# Changing a minibinder against a DUF3168 domain-containing protein

The surface this binder covers is a stretch of beta strands and neighbouring loops on a DUF3168 domain-containing protein from Micrococcaceae. The strands display aromatic and aliphatic side chains along with a pair of arginines, while the loops carry several aspartates.

Target sequence: MIKEHYDAVKALLPGTVRVHMWNVPADPVYPYVVLWGDLGEESSGGPDGDSLRDDPDVLSIRIRATYVGLNGDSMLIVARNARAALNRKTPVVAGWHPNPLRQAVLMDGQVDTDVTLTGGGNPTYAVDEFALVSHKL

Starting minibinder, 66 residues: MKKLSIEEMREAARKMFGKVKSKKEAKNKIAMLLAKQAIANPDALTFKQQDAFMKEMLEEYEEAKQ

The predicted pose of the binder on its target:
């Protein structure tokens, strides 16, 4: 069910936001968002989750959104648009009741001085983490 | 970006300690290293290993600033 939750989070982003899942193509088009994350922690809804259940009924995932722009302005625009679509929004997953996503800043905006783009600029990065907790219906 | 081993990542982080002026700046530089490696080398570290890496490198930064 982890894949379905990642797909549902991606689906919250508007079509105008360029999104990549884990992998970014060589020579990417700026700006973009990379969604990536952990495999999640699954548990049964009670204290005795490992003895009576074959299938978890609570899923907890940490999803990171890395925003990358040609420059600071480009990165800020894509980050604003992604945050508006994700923070406190509820993904839709059949058979599950996800909580609204909760955003925290993992990394403030930073310029990558090790990379020089065509045209002489440096790409700019920021990272959010979104907490996703979902309950099986 | 080049795929780095965990020890190469530690050395890259250590090289930044003399260039940053605060713990917050150090955290942001380490976070950028981790974010770039997650794109370049997605199998290198899990989220838990990234959290441990950040904690360990910030502890080294604090000790180096003594």
């Amino acid at each position: 069910m982890i894949k379905e939750h990642y797909d549902a989070v991606k689906a919250l982003l508007p079509g105008t936001v360029r999104v990549h899942m884990w992998n970014v193509p060589a020579d990417p088009v700026y700006p973009y968002v990379v969604l990536w994350g952990d495999l999640g922690e699954e548990s049964s809804g009670g204290p005795d989750g490992d003895s009576l259940r074959d299938d978890p009924d609570v899923l907890s995932i940490r999803i990171r959104a890395t925003y990358v722009g040609l420059n600071g302005d480009s990165m800020l625009i894509v980050a604003r648009n992604a945050r508006a679509a994700l923070n406190r929004k509820t993904p839709v997953v059949a058979g599950w009741h996800p909580n609204p996503l909760r955003q925290a800043v993992l990394m403030d905006g930073q310029v990558d001085t090790d990379v020089t783009l065509t045209g002489g600029g440096n790409p700019t990065y920021a990272v959010d983490e979104f907490a996703l907790v979902s309950h099986k219906l | 970006m080049k795929k780095l081993s965990i020890e190469e990542m530690r050395e890259a982080a250590r090289k930044m300690f003399g260039k940053v002026k605060s713990k917050k700046e150090a955290k942001n530089k380490i976070a950028m290293l981790l974010a770039k490696q997650a794109i370049a080398n997605p199998d290198a570290l899990t989220f838990k290993q990234q959290d441990a890496f950040m904690k360990e490198m910030l502890e080294e930064y604090e000790e180096a600033k003594q």

The binder's helix 2 lies across target W36, M107 and Y125 and reaches the loop aspartates D108 and D112. Helix 3 also meets target W36, together with R62 and R64. All structures and binding outcomes here are computed, not measured. Each mutant is made from the current lead, the best design so far, and compared with it.

## K36->Q

What K36->Q does, basically, is reduce predicted binding. In helix 2, binder K36 rests against target D112 and Y125 and forms a salt bridge with the aspartate. Glutamine stays polar but has no charge, so the lost pairing is a plausible cause. The mutant cannot be placed reliably on the target, which leaves its own contacts unknown.

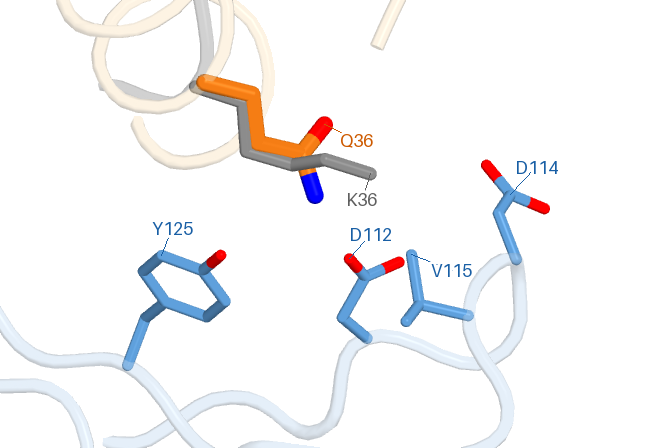
K36->Q overlaid on the lead's pose, with the old side chain gray, the new one orange, and target D112, D114, V115 and Y125 blue. The close-ups each come from a single predicted structure, whose polar contacts are dashed; the description keeps to bonds found in a majority of the models.

## K24->L and N28->L

The mutant with K24->L and N28->L may well bind less tightly than the current lead, according to the prediction. Both helix 2 residues engage target D108, K24 by a salt bridge and N28 by hydrogen bonds to its side chain and backbone. N28 also lies against target M107 and Q110. Leucine side chains can supply none of those polar bonds, although the pair does not tell us which loss matters more.

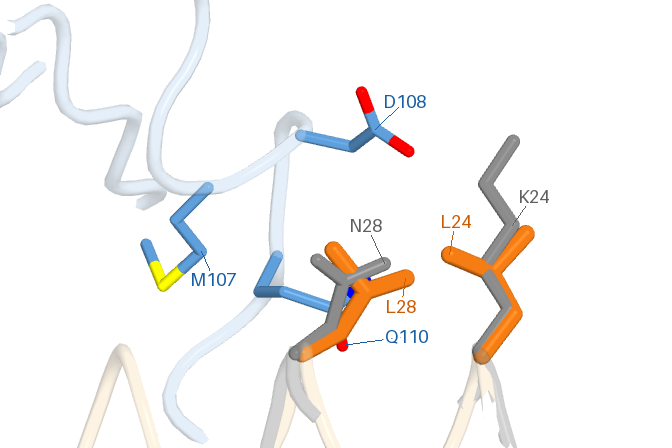
K24->L and N28->L overlaid on the lead's pose, beside target M107, D108 and Q110.

## A31->S and P42->D

Carrying A31->S and P42->D, the binder is predicted to underperform the current lead. Binder A31 in helix 2 sits against target M107, while the loop residue P42 only grazes target N23. A hydroxyl may suit the methionine poorly, or losing proline may loosen the loop. We cannot separate the two.

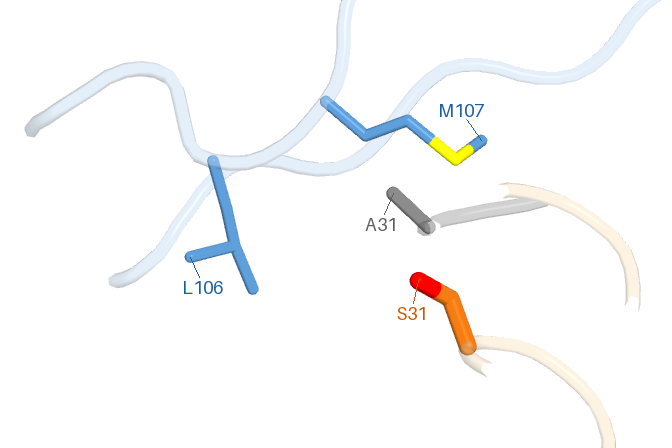
A31->S beside target L106 and M107.

## D51->Y

Swap in D51->Y and the binder ends up weaker in the prediction. D51, in helix 3, forms salt bridges with both target R62 and R64. Tyrosine is neutral and much larger, so it probably complements this positive patch less well.

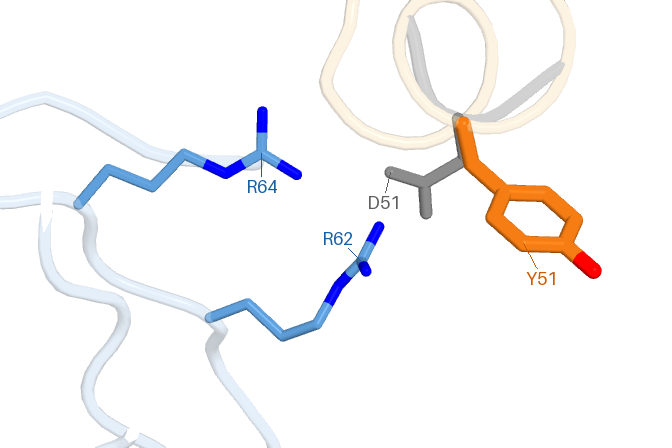
D51->Y overlaid on the lead's pose, with target R62 and R64.

## I39->V

I39->V is expected to make a looser binder than the current lead. Binder I39 in helix 2 touches V24 in a target loop. Valine is one carbon smaller and may fill that space less well, but no dependable bound structure emerges to check this.

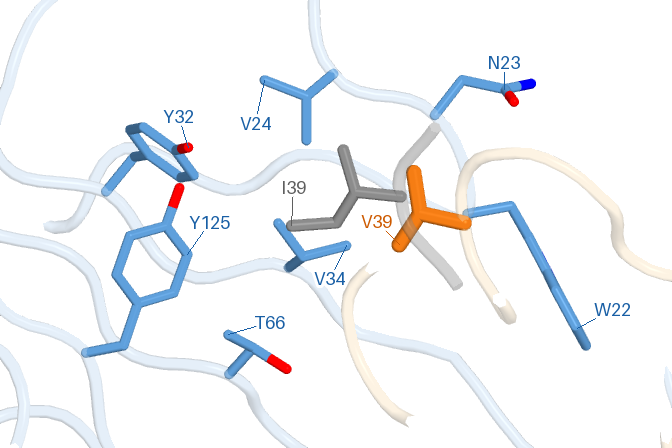
I39->V among target W22, N23, V24, Y32, V34, T66 and Y125.

## N28->M and F47->E

Together, N28->M and F47->E lower predicted binding. Methionine cannot reproduce the hydrogen bonds from binder N28 to target D108. F47, in helix 3, covers target W36, G37, D38, R62 and R64. Glutamate might suit the arginines, but it removes nonpolar surface and brings a negative charge near D38. Either change could be responsible.

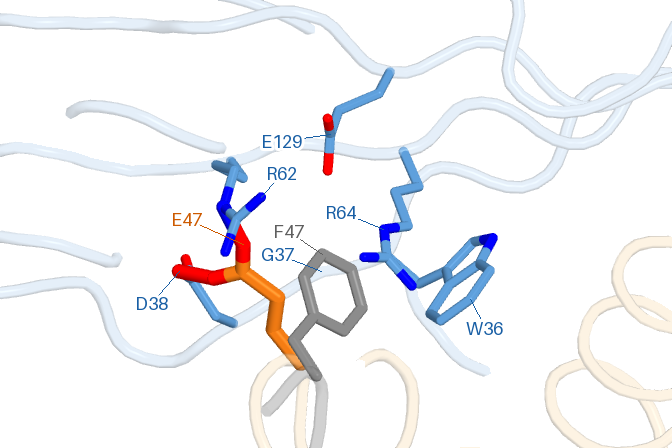
F47->E with target W36, G37, D38, R62, R64 and E129.

## K48->Q

Taken alone, K48->Q gives a mutant predicted to bind about as tightly as the current lead. Binder K48 in helix 3 has no lasting contact with the target, and glutamine merely brushes target R62, which suggests a peripheral position. The change is not kept, and the starting design remains the lead.

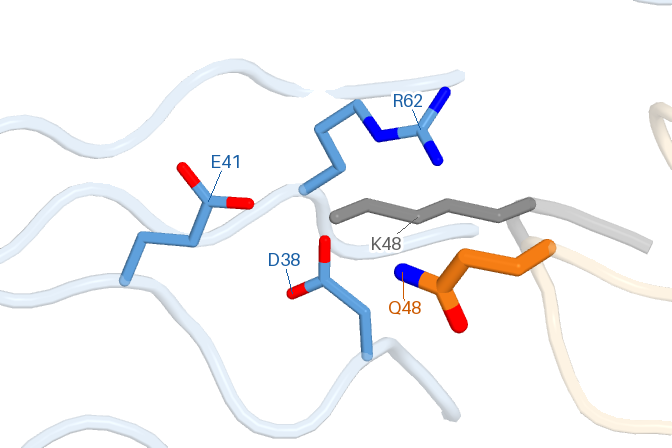
K48->Q near target D38, E41 and R62.

## A35->L and K36->N

Here the binder carries A35->L and K36->N, and it falls short of the current lead in computed binding. Binder A35 in helix 2 lightly touches target T66 and V127, and there may be too little room for leucine. Asparagine also gives up the charge that pairs with target D112, so we cannot blame the leucine in particular.

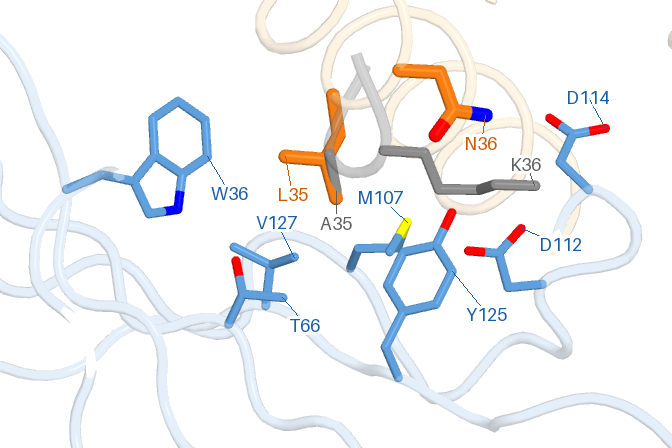
A35->L and K36->N with target W36, T66, M107, D112, D114, Y125 and V127.

## F47->L

Swap in F47->L and the binder ends up far stronger in the prediction. Leucine meets the same target residues as phenylalanine: W36, G37, D38, R62 and R64. Elsewhere, binder I39 gains contact with target Y125. Binder K24 loses its salt bridge, and N28 loses both its contact with target M107 and its hydrogen bond to the D108 backbone.

These contacts do not explain so large a gain. Perhaps a smaller, branched side chain sits more comfortably here than a flat ring. This mutant becomes the current lead.

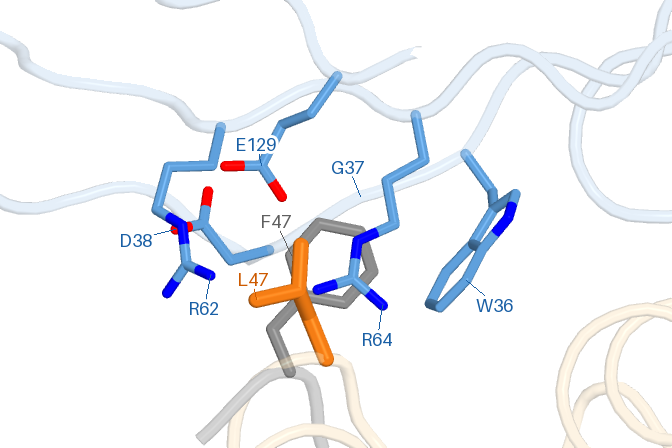
F47->L with target W36, G37, D38, R62, R64 and E129.

## Q50->W and D51->E

Q50->W with D51->E is expected to make a much looser binder than the current lead. In helix 3, Q50 leans on target W36 and hydrogen-bonds to R64, while binder D51 pairs with both arginines. Tryptophan replaces the amide with a bulky ring, and glutamate keeps the charge but moves it farther out. Either could upset the geometry around target R64.

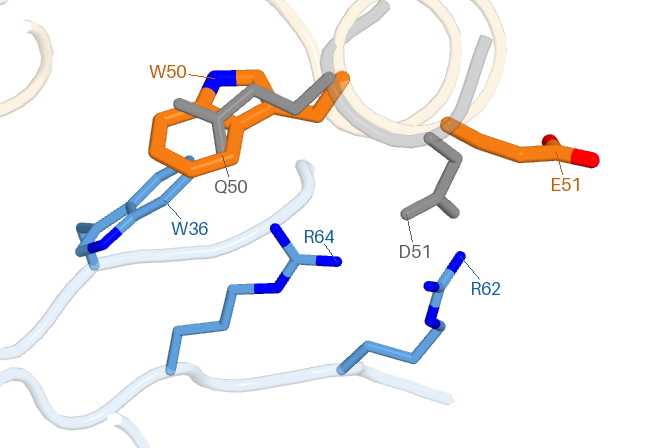
Q50->W and D51->E overlaid on the lead's pose, with target W36, R62 and R64.

## I39->L and D51->V

What I39->L and D51->V do is sharply reduce predicted binding. Binder I39 now contacts target V24, V34 and Y125, and leucine offers them a differently branched shape. Valine removes the charge facing target R62 and R64. That recalls D51->Y, but the leucine may contribute too.

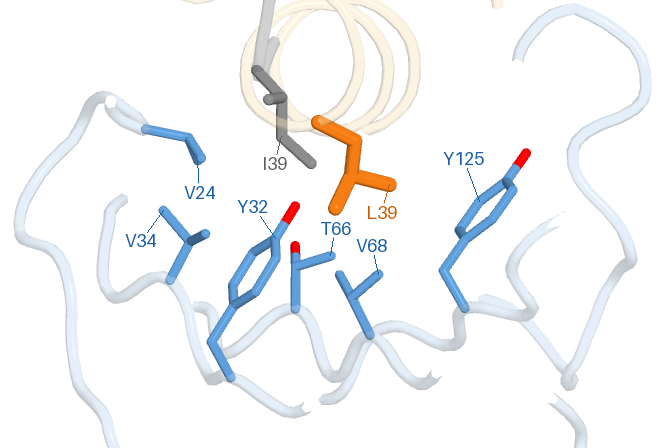
I39->L among target V24, Y32, V34, T66, V68 and Y125.

## M32->G

Taken alone, M32->G may well weaken binding relative to the current lead, as modelled. Binder M32 in helix 2 spreads over target M107, Q110, D112 and Y125, whereas glycine only skims M107, Q110 and Y125.

The interface also shifts. Binder N28 regains its bond to the target D108 backbone and binder A35 meets target W36, but I39 loses target Y125 and Q50 loses target W36. Lost side-chain packing and glycine's poor helix propensity probably outweigh the gains.

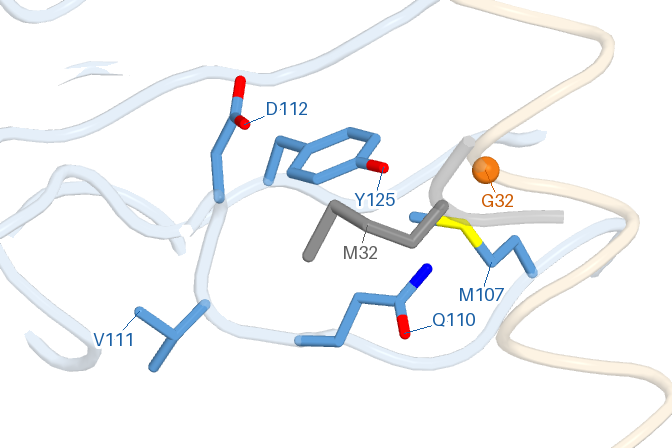
M32->G with target M107, Q110, V111, D112 and Y125.

## L47->A

With L47->A, the binder is predicted to underperform the current lead by a wide margin. A methyl group presumably cannot cover target W36, G37, D38, R62 and R64 as leucine does, and the mutant has no well-defined placement. Smaller is therefore not always better at this position.

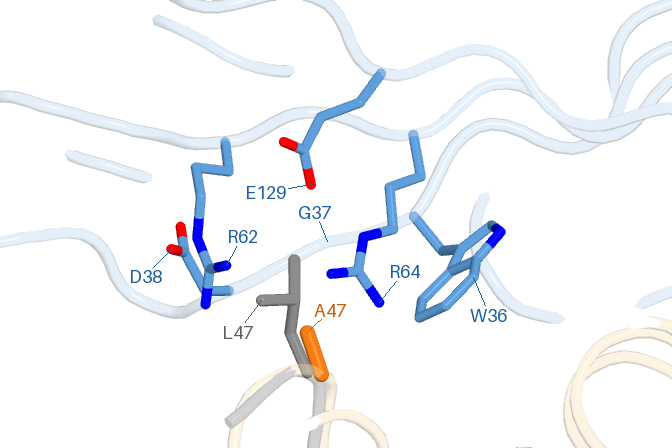
L47->A with target W36, G37, D38, R62, R64 and E129.

## M32->L and I39->H

Swap in M32->L and I39->H and the binder ends up with stronger predicted binding. L32 keeps target M107, D112 and Y125 but lets go of Q110. H39 retains target V24 and V34 and trades Y125 for W36 and T66. It also hydrogen-bonds to target T66 and the W22 backbone, while its own backbone bonds to that of target V24. The binder K24 and N28 contacts lost with F47->L return.

Histidine's ability to pack and hydrogen-bond at once seems to suit this partly polar site, though neither change is tested alone. Both join L47 in the current lead.

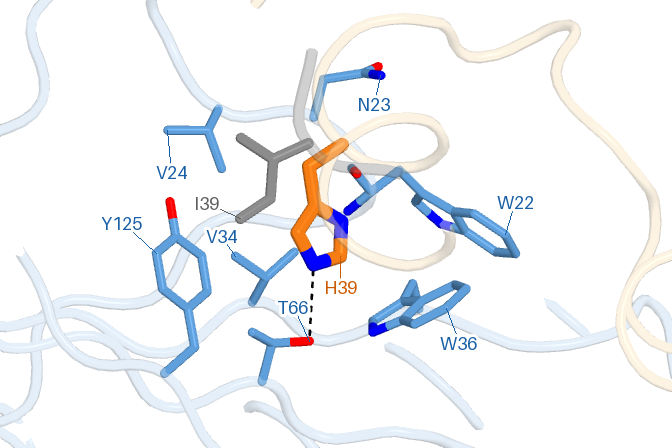
I39->H among target W22, N23, V24, V34, W36, T66 and Y125.

## H39->W

H39->W is expected to make the binder far looser than the current lead. The larger ring probably cannot fit among target V24, V34, W36 and T66 while keeping histidine's hydrogen bonds. With no reliable structure for the mutant, crowding remains an inference.

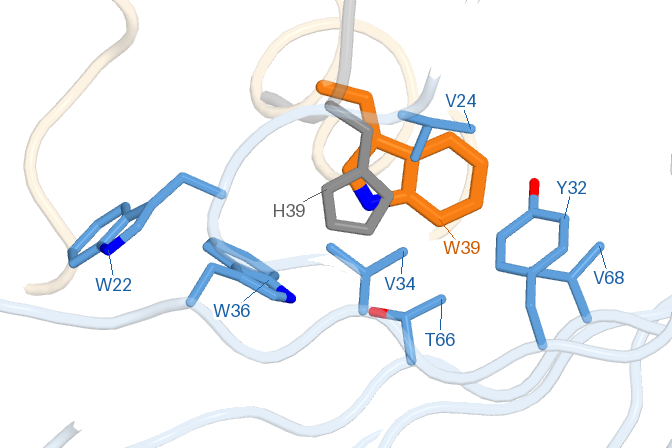
H39->W among target W22, V24, Y32, V34, W36, T66 and V68.

## K24->L

What K24->L does is greatly reduce predicted binding. Binder K24 forms a salt bridge with target D108, and leucine makes no persistent contact in its place. Separated from N28->L, the change suggests that this charge matters in the current lead, even though the F47->L mutant improved while losing the bridge.

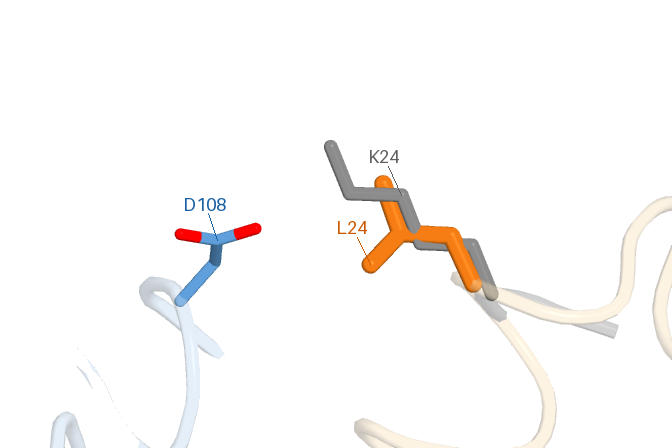
K24->L beside target D108.

## A31->M

Taken alone, the A31->M mutant may well bind more tightly than the current lead, by the prediction. Alanine reaches only target M107, whereas methionine extends from helix 2 to target W36, L106 and M107. Binder A38 gains a backbone hydrogen bond to target N23, and binder N28 loses its bond to the side chain of target D108. The long, flexible side chain likely covers hydrophobic surface that alanine leaves open. The change is kept.

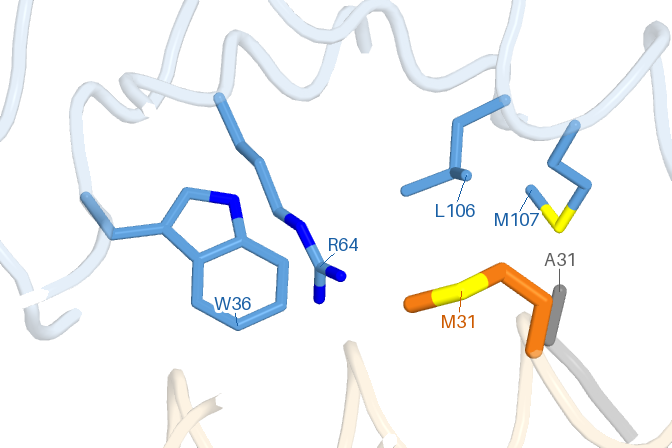
A31->M with target W36, R64, L106 and M107.

## The final design

The best design overall carries A31->M, M32->L, I39->H and F47->L. It is predicted to bind far better than the start, and its interface is modelled with confidence.

Final sequence: MKKLSIEEMREAARKMFGKVKSKKEAKNKIMLLLAKQAHANPDALTLKQQDAFMKEMLEEYEEAKQ

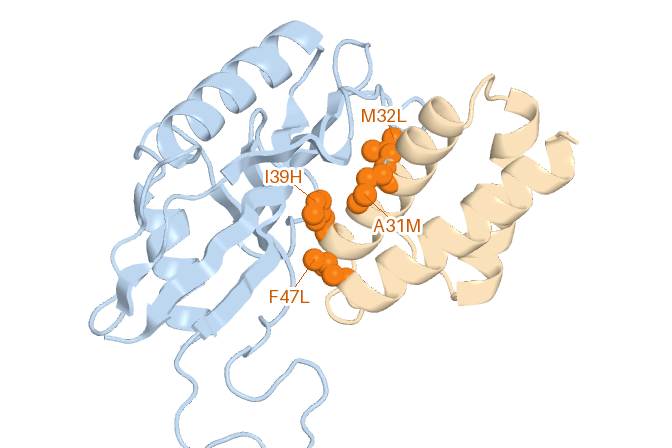
The whole final complex, with the target pale blue, the binder pale orange and the side chains that differ from the start as orange spheres.

## What this target wants from a binder

The predictions favor a nonpolar centre, with binder M31 and L32 over target W36, L106, M107 and Y125, and L47 between target W36 and the arginines. At binder position 47, leucine does far better than either phenylalanine or alanine. Position 39 appears to suit a compact ring that can hydrogen-bond, although histidine's benefit is seen only alongside L32.

Around that centre, the predictions favor complementary charges: binder K24 for target D108, K36 for target D112, and D51 for target R62 and R64. The binder amides N28 and Q50 add hydrogen bonds, but neither is changed on its own.

They argue against neutralizing those charges, stripping position 32 to glycine or position 47 to alanine, and putting valine or tryptophan at position 39.